The starting design was an 81-residue minibinder of two helices, with no reliable modelled position on its target, the exodeoxyribonuclease 7 small subunit from Gemella.

Target sequence: MAKENFESNLINLEKIVSELESGQLSLEESLEKYKKGIDLVKKCNTIIENAEKEVHRLTEDIKTNE

Starting binder sequence: FEAARARRAANRRALEAQLRPADELVRVVERSIESGSPEAAREALRAMLASPRELLRLTRIREGLLASVLELKRELERLHQ

Predicted complex (target, then binder):
């Protein structure tokens, strides 16, 4: 689930970067795509941060049971 | 363990360092469009195009880091049960 969502977001980000680099976008189109790219990067950050929080919680549970 | 954690933190800091100016650049471009300054708009576009590849590169590194975190999560879940 989390890995699949990350991969989907990354694929979309790759498309956006290619579009921005194409030189075929107007200024306003470039701005819109750039904003979406930033949003995708932030979504990817949230996915890994949530996974790290889960690991931290599980690590604390194991320490408590020692 | 600590080396992997440090690497994730370093990559996160690098990505945040790219995201903060990226957010500011969006606001600059929006103001340039509203103000009708062709020179400012063209310069802002050039700046926008300089960063997307780096954001992608940093995000791809995080894909590998995510896989490692999820693998560790699964192992800890086995021990917890």

All structures and changes in binding described here were predicted by computation, and none was confirmed by measurement. Each round made one replacement in the running best, the top-ranked binder up to that point, and only an improvement was carried forward.

## Round 1: V69L

Given V69L, the binder was predicted to bind the target about as well as before. Leu69, in the second helix, lay against target Ala51 and Glu52, but the original valine had no dependable placement for comparison. The starting design remained the running best.

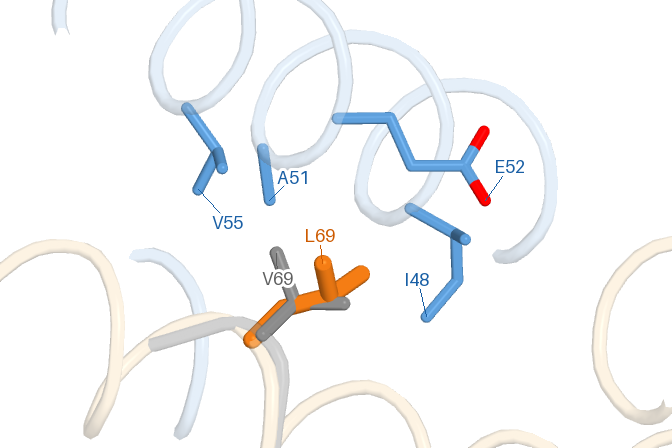
V69L, with the old side chain in gray, the new one in orange, and target Ile48, Ala51, Glu52 and Val55 in blue. Dashes in these pictures mark polar contacts in a single prediction; a bond that most other predictions lack is treated as absent in the text.

## Round 2: I33N

Carrying I33N, the modelled complex appeared about as stable as the running best. This replacement exchanged a branched hydrocarbon in the first helix for a polar amide. Neither version settled convincingly on the target, so contacts could not explain the result.

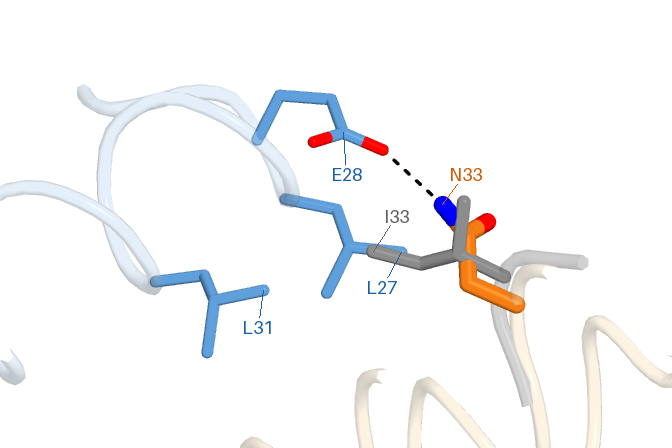
I33N beside target Leu27, Glu28 and Leu31.

## Round 3: A41G

For the A41G variant, the predicted affinity held steady. Glycine removed a methyl group from the second helix and generally makes a helix more flexible, but the binder's position was uncertain both before and after, leaving no contacts to interpret.

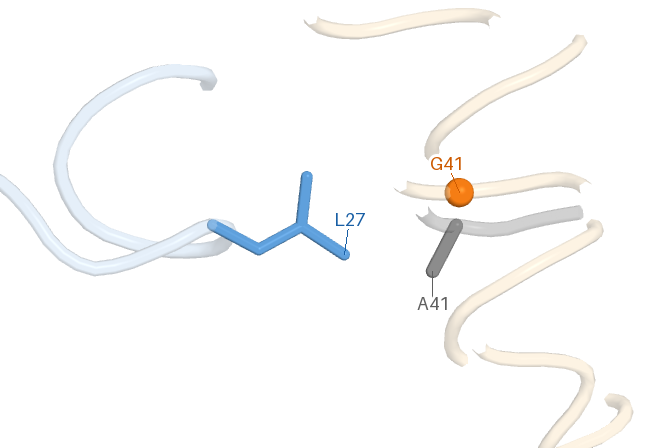
A41G with target Leu27.

## Round 4: T59M

With T59M, the binder was expected to bind much as it had. The longer, nonpolar Met59 in the second helix reached target Phe6, Leu13, Val41 and Cys44, whereas the threonine version could not be placed reliably. A plausible set of hydrophobic contacts was not enough to raise the ranking, and Thr59 stayed.

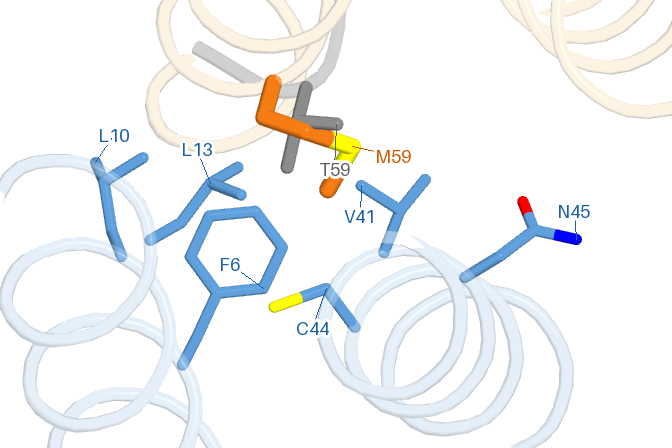
T59M among target Phe6, Leu10, Leu13, Val41, Cys44 and Asn45.

## Round 5: V69M

The complex carrying V69M appeared no more or less stable in the model than the running best. Its arrangement remained uncertain. Since neither leucine nor methionine helped, extra hydrophobic bulk at binder position 69 did not seem to be what the starting design lacked.

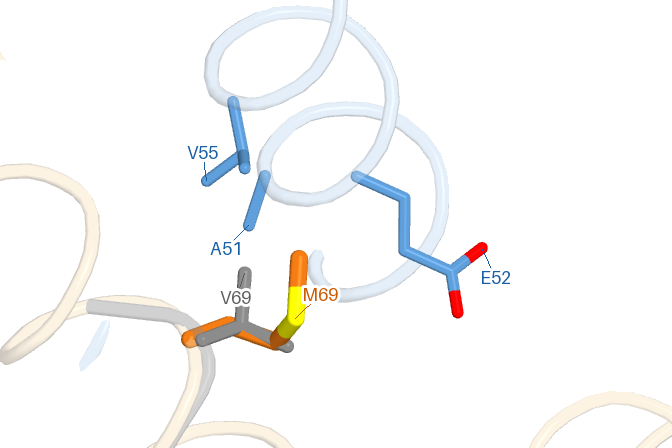
V69M near target Ala51, Glu52 and Val55.

## Round 6: L72E

The computed affinity improved with L72E. The previously unsettled binder now had a defined position, with Glu72 of the second helix resting against target Val55. Glutamate can lay its methylene groups on a nonpolar neighbor while its charged tip stays in water, which may suit a partly exposed site better than leucine does. This variant became the running best.

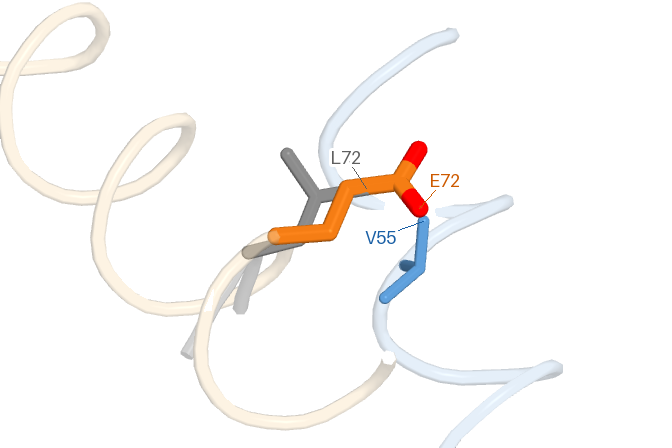
L72E next to target Val55.

## Round 7: E72H

Given E72H, the binder was predicted to bind no differently. Histidine touched target Val55 as glutamate had, although binder Val69 lost contact with target Ile48. The tie suggested that the earlier benefit came from having a polar residue in place of leucine, with no need for a negative charge. Glu72 was retained.

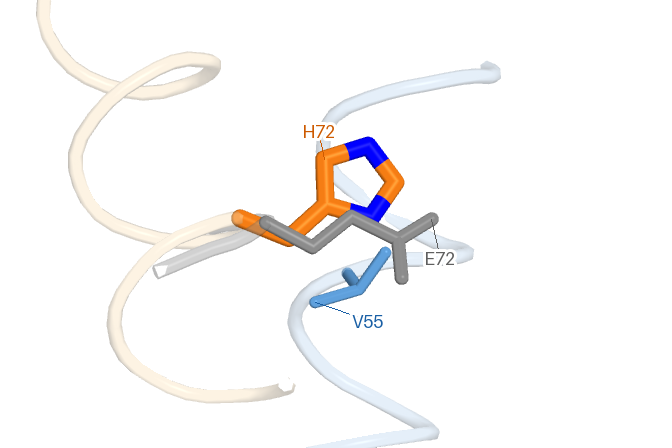
E72H next to target Val55.

## Round 8: P52W

Carrying P52W, the modelled complex appeared about as stable as the running best. Pro52, in the second helix, had touched target Val17, Leu20 and Tyr34. Tryptophan kept these partners and added target Leu13, Ile16, Gly37 and Val41.

Elsewhere, binder Leu15, Val29 and Ile33 met target Asn45, Leu27 and Glu28, respectively, while binder Ala22, Leu56 and Val69 parted from target Tyr34, Leu13 and Ile48. The rigid ring may have filled this site at the expense of other packing, and it was not kept.

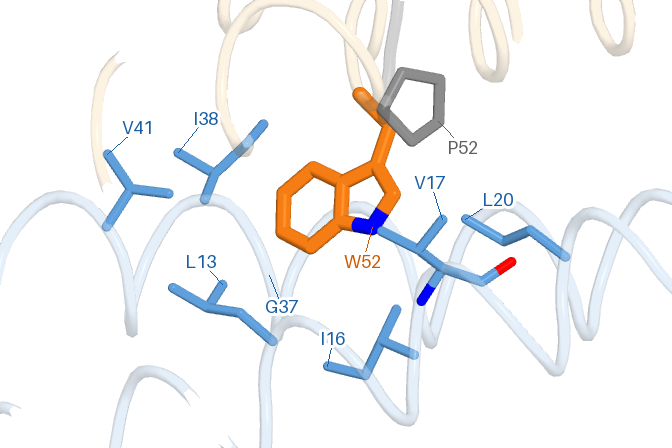
P52W among target Leu13, Ile16, Val17, Leu20, Gly37, Ile38 and Val41.

## Round 9: L45M

For L45M, the predicted affinity was essentially unchanged. Leu45 in the second helix had touched target Leu27, and methionine extended that contact to target Ser30 and Leu31. Binder Arg62 also gained a hydrogen bond to target Asn45. These additions brought no evident benefit, so the leucine stayed.

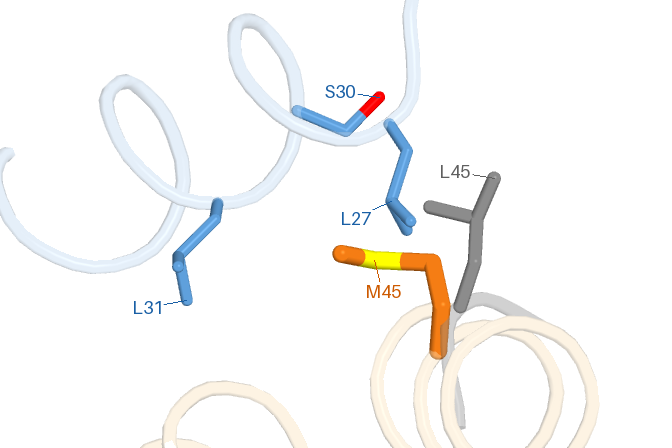
L45M beside target Leu27, Ser30 and Leu31.

## Round 10: P52M

With P52M, the binder was predicted to bind the target far better. Methionine preserved proline's contacts with target Val17, Leu20 and Tyr34 and also reached Leu13 and Gly37. As with tryptophan, binder Leu15, Val29 and Ile33 gained contacts with target Asn45, Leu27 and Glu28, and binder Ala22 left target Tyr34. This time, however, binder Leu56 and Val69 kept their partners.

Removing a helix-distorting proline could not be the whole explanation, because tryptophan had done that too. More likely, the slim, flexible methionine fitted the hydrophobic site without disturbing as much of the interface. P52M joined L72E in the running best.

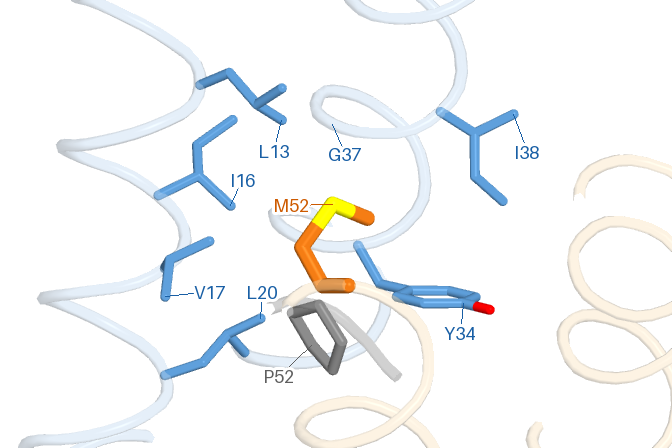
P52M among target Leu13, Ile16, Val17, Leu20, Tyr34, Gly37 and Ile38.

## Round 11: L49F

Carrying L49F, the modelled complex appeared less stable than the running best. Leu49 in the second helix had lain against target Leu20 and Glu21, but phenylalanine kept only Glu21. One helical turn away, binder Met52 lost target Leu13 and Val17. The aromatic ring probably fitted poorly and disrupted the neighboring hydrophobic packing, and it was discarded.

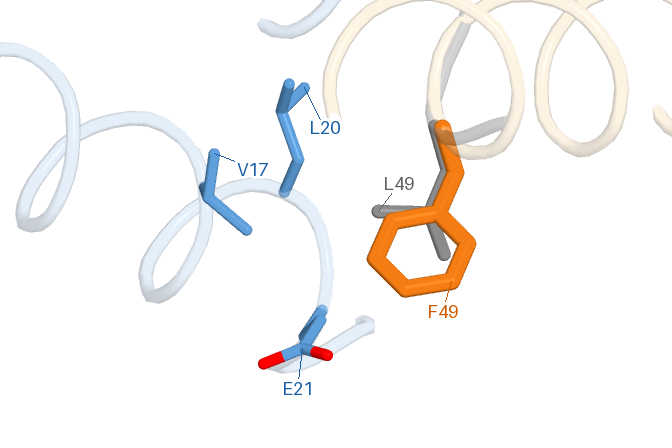
L49F near target Val17, Leu20 and Glu21.

## Round 12: R5Y

The computed affinity held steady for R5Y. Arg5, early in the first helix, had only grazed target Thr59, and tyrosine found no lasting partner. The position seemed too peripheral for the replacement to matter, and the running best stood.

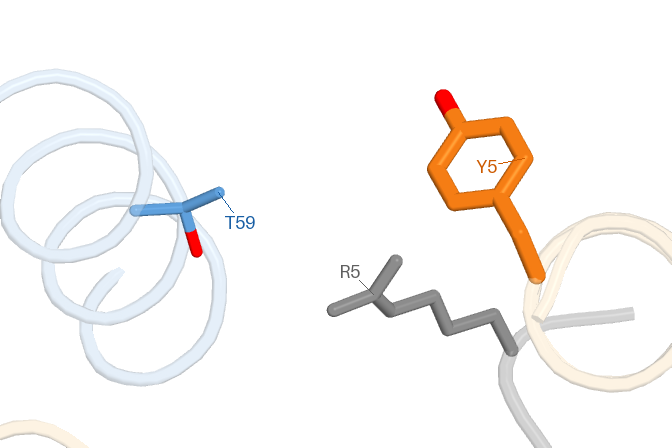
R5Y with target Thr59.

## Round 13: R62D

Given R62D, the binder was expected to bind the target better. In the second helix, aspartate kept arginine's contacts with target Phe6 and Ile48 but gave up its hydrogen bond to target Asn45. Binder Arg8, on the first helix, took over that bond and also met target Ile48. Meanwhile, binder Arg12 lost a salt bridge to target Glu52, and binder Leu15 left target Val41 and Asn45.

Replacing a long, positive side chain with a short, negative one may have given Arg8 both room and a more favorable charge environment. R62D was carried forward with L72E and P52M.

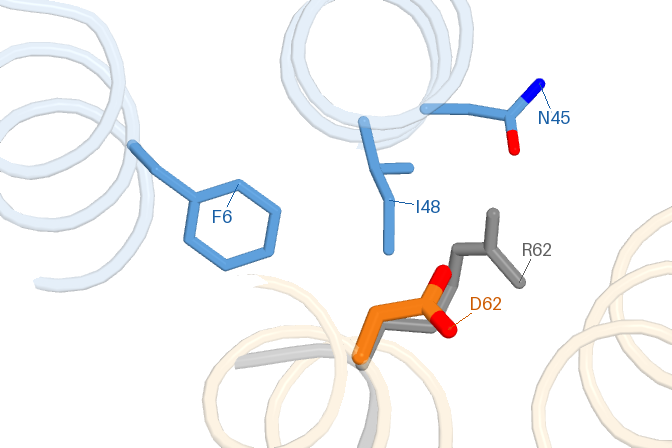
R62D beside target Phe6, Asn45 and Ile48.

## Round 14: L76S

With L76S, the complex was computed to be less stable than the running best. Leu76, late in the second helix, had spanned target Val55, Leu58 and Ile62, whereas serine reached only Leu58. Binder Arg8 also lost its hold on target Asn45 and Ile48.

Binder Arg12 regained its salt bridge to target Glu52, binder Ala22 made a backbone hydrogen bond to target Tyr34, and binder Leu66 met target Ile47, but these did not compensate. Serine was probably too small and polar for this hydrophobic patch, and Leu76 stayed.

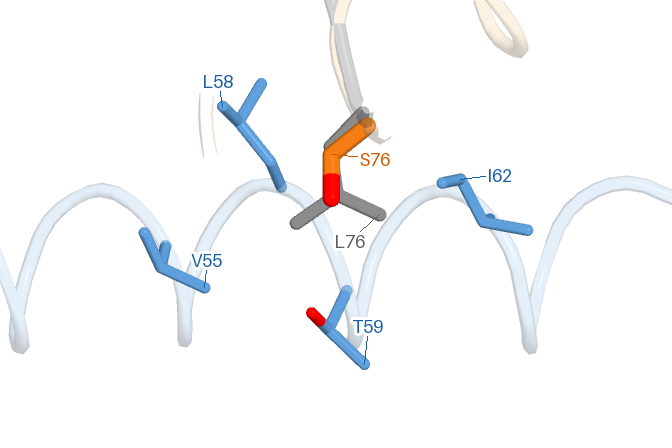
L76S near target Val55, Leu58, Thr59 and Ile62.

## Round 15: L65V

For the L65V variant, the predicted affinity stayed level. Leu65 in the second helix had merely brushed target Ile48, and the shorter valine made no consistent contact. Binder Leu66 gained target Ile47, binder Leu79 took over from Leu76 at target Ile62, and binder Arg8 lost packing against target Glu52. These shifts apparently balanced out, and the replacement was dropped.

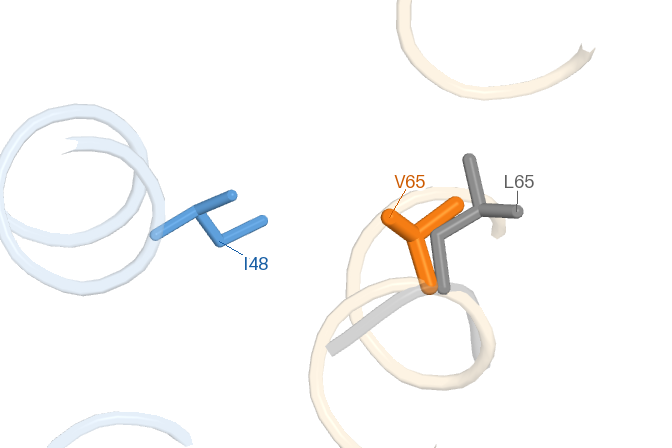
L65V with target Ile48.

## Round 16: V29A

The binder given V29A was predicted to bind about equally well. Val29 in the first helix had touched target Leu27 and Leu31, and alanine retained only Leu31. Binder Ile33 and Leu45 also covered target Leu27, which may have made the loss tolerable. The running best kept its valine.

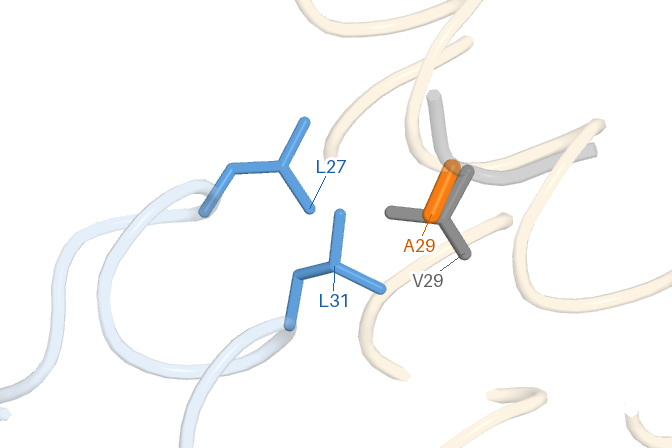
V29A beside target Leu27 and Leu31.

## Round 17: V26F

Carrying V26F, the modelled complex appeared as stable as the running best. Val26 in the first helix had contacted target Leu31, Tyr34 and Lys35, and phenylalanine traded Leu31 for Ile38. Binder Leu19 and Met52 also reached target Ile38, and binder Leu79 met target Ile62. However, target Lys42 lost its packing with binder Leu19 and its salt bridge with binder Asp23. Gains and losses seemed to cancel, so Val26 remained.

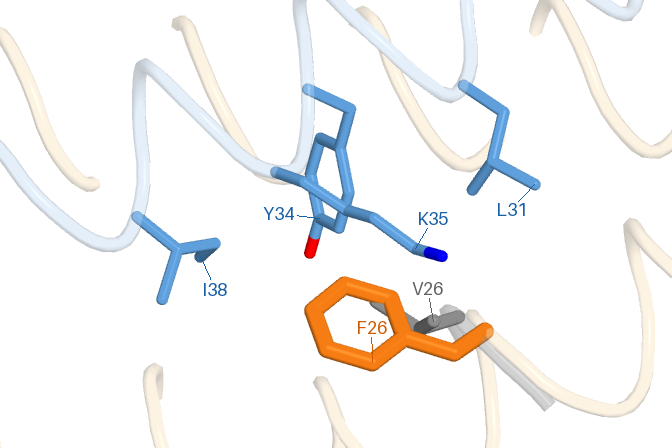
V26F among target Leu31, Tyr34, Lys35 and Ile38.

## Round 18: L19F

The predicted affinity declined for L19F. At this first-helix position, phenylalanine touched target Val41 and Lys42 just as leucine had, so local contacts did not explain the drop. Binder Arg8, however, lost its hydrogen bond to target Asn45 and its packing against target Ile48, perhaps because the larger ring shifted the helix. Leu19 was kept.

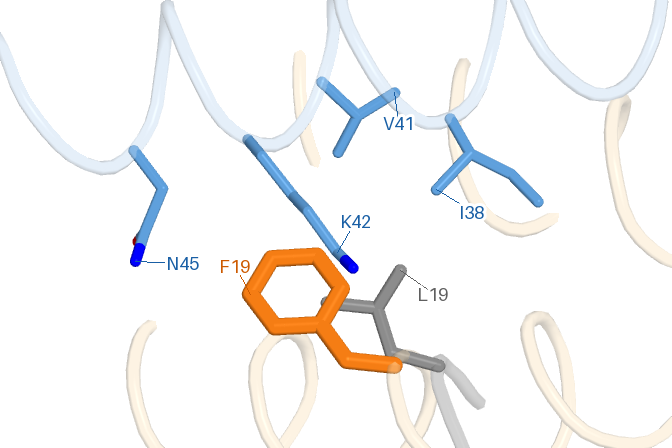
L19F near target Ile38, Val41, Lys42 and Asn45.

## Round 19: M48L

With M48L, the binder was expected to bind no differently. Leucine preserved methionine's contacts from the second helix to target Ser30, Leu31 and Tyr34. Target Ile38 gained binder Leu19 and Met52 but lost Ala22, and binder Ala44 met target Leu27. Target Lys42 again parted from binder Leu19 and Asp23. Either hydrophobic side chain seemed adequate, and Met48 stayed.

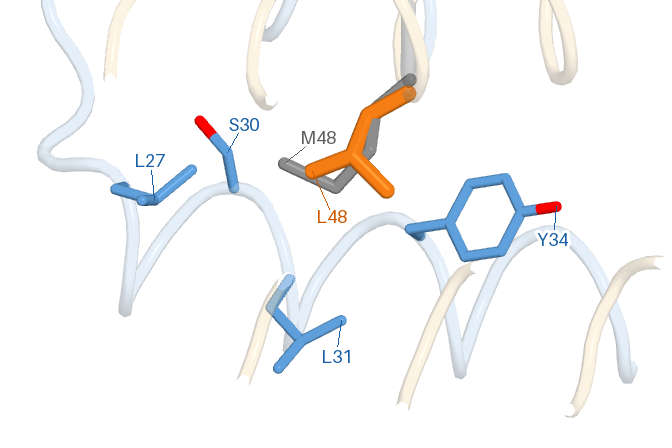
M48L among target Leu27, Ser30, Leu31 and Tyr34.

## The final design and what the target favors

The best design overall carried P52M, R62D and L72E. It was predicted to bind far better than the start, and its interface was modelled with confidence.

Final binder sequence: FEAARARRAANRRALEAQLRPADELVRVVERSIESGSPEAAREALRAMLASMRELLRLTRIDEGLLASVLEEKRELERLHQ

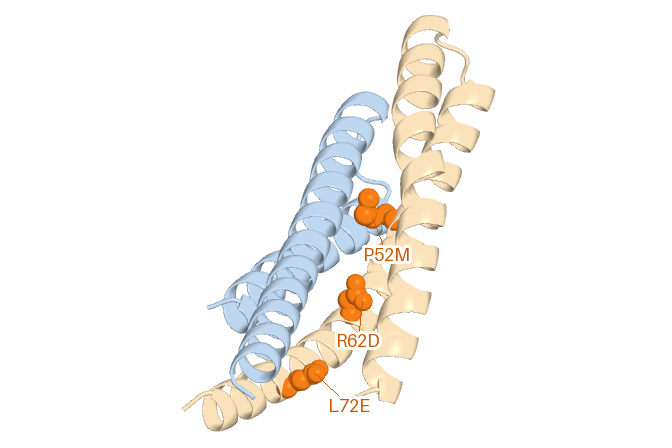
The whole final complex, with the target in pale blue, the binder in pale orange, and the side chains that differ from the start as orange spheres.

The predictions favored a binder that laid both helices along the target's long hydrophobic surface. The clearest preference was for a flexible, medium-sized hydrophobic side chain at binder position 52, where methionine met target Leu13, Val17, Leu20, Tyr34 and Gly37. Leucine suited binder positions 19, 49 and 76, facing target Val41, Leu20 and the patch around Leu58, respectively. Position 48 accepted methionine or leucine.

Among polar residues, the predictions favored glutamate or histidine at binder position 72 and a short, acidic aspartate at 62, with binder Arg8 hydrogen-bonded to target Asn45. The final model also held salt bridges from binder Arg8, Arg12, Arg53 and Arg60 to target Glu52, Glu49, Glu21 and Glu14, and from binder Asp23 and Glu30 to target Lys42 and Lys35, though no round tested these individually.

The predictions argued against phenylalanine at binder positions 19 and 49 and against a small, polar serine at 76. Added bulk at 26, or tryptophan in place of proline at 52, brought no net gain. Overall, they favored side chains that fitted their own site while leaving the packing around binder Met52 and the contacts of binder Arg8 intact.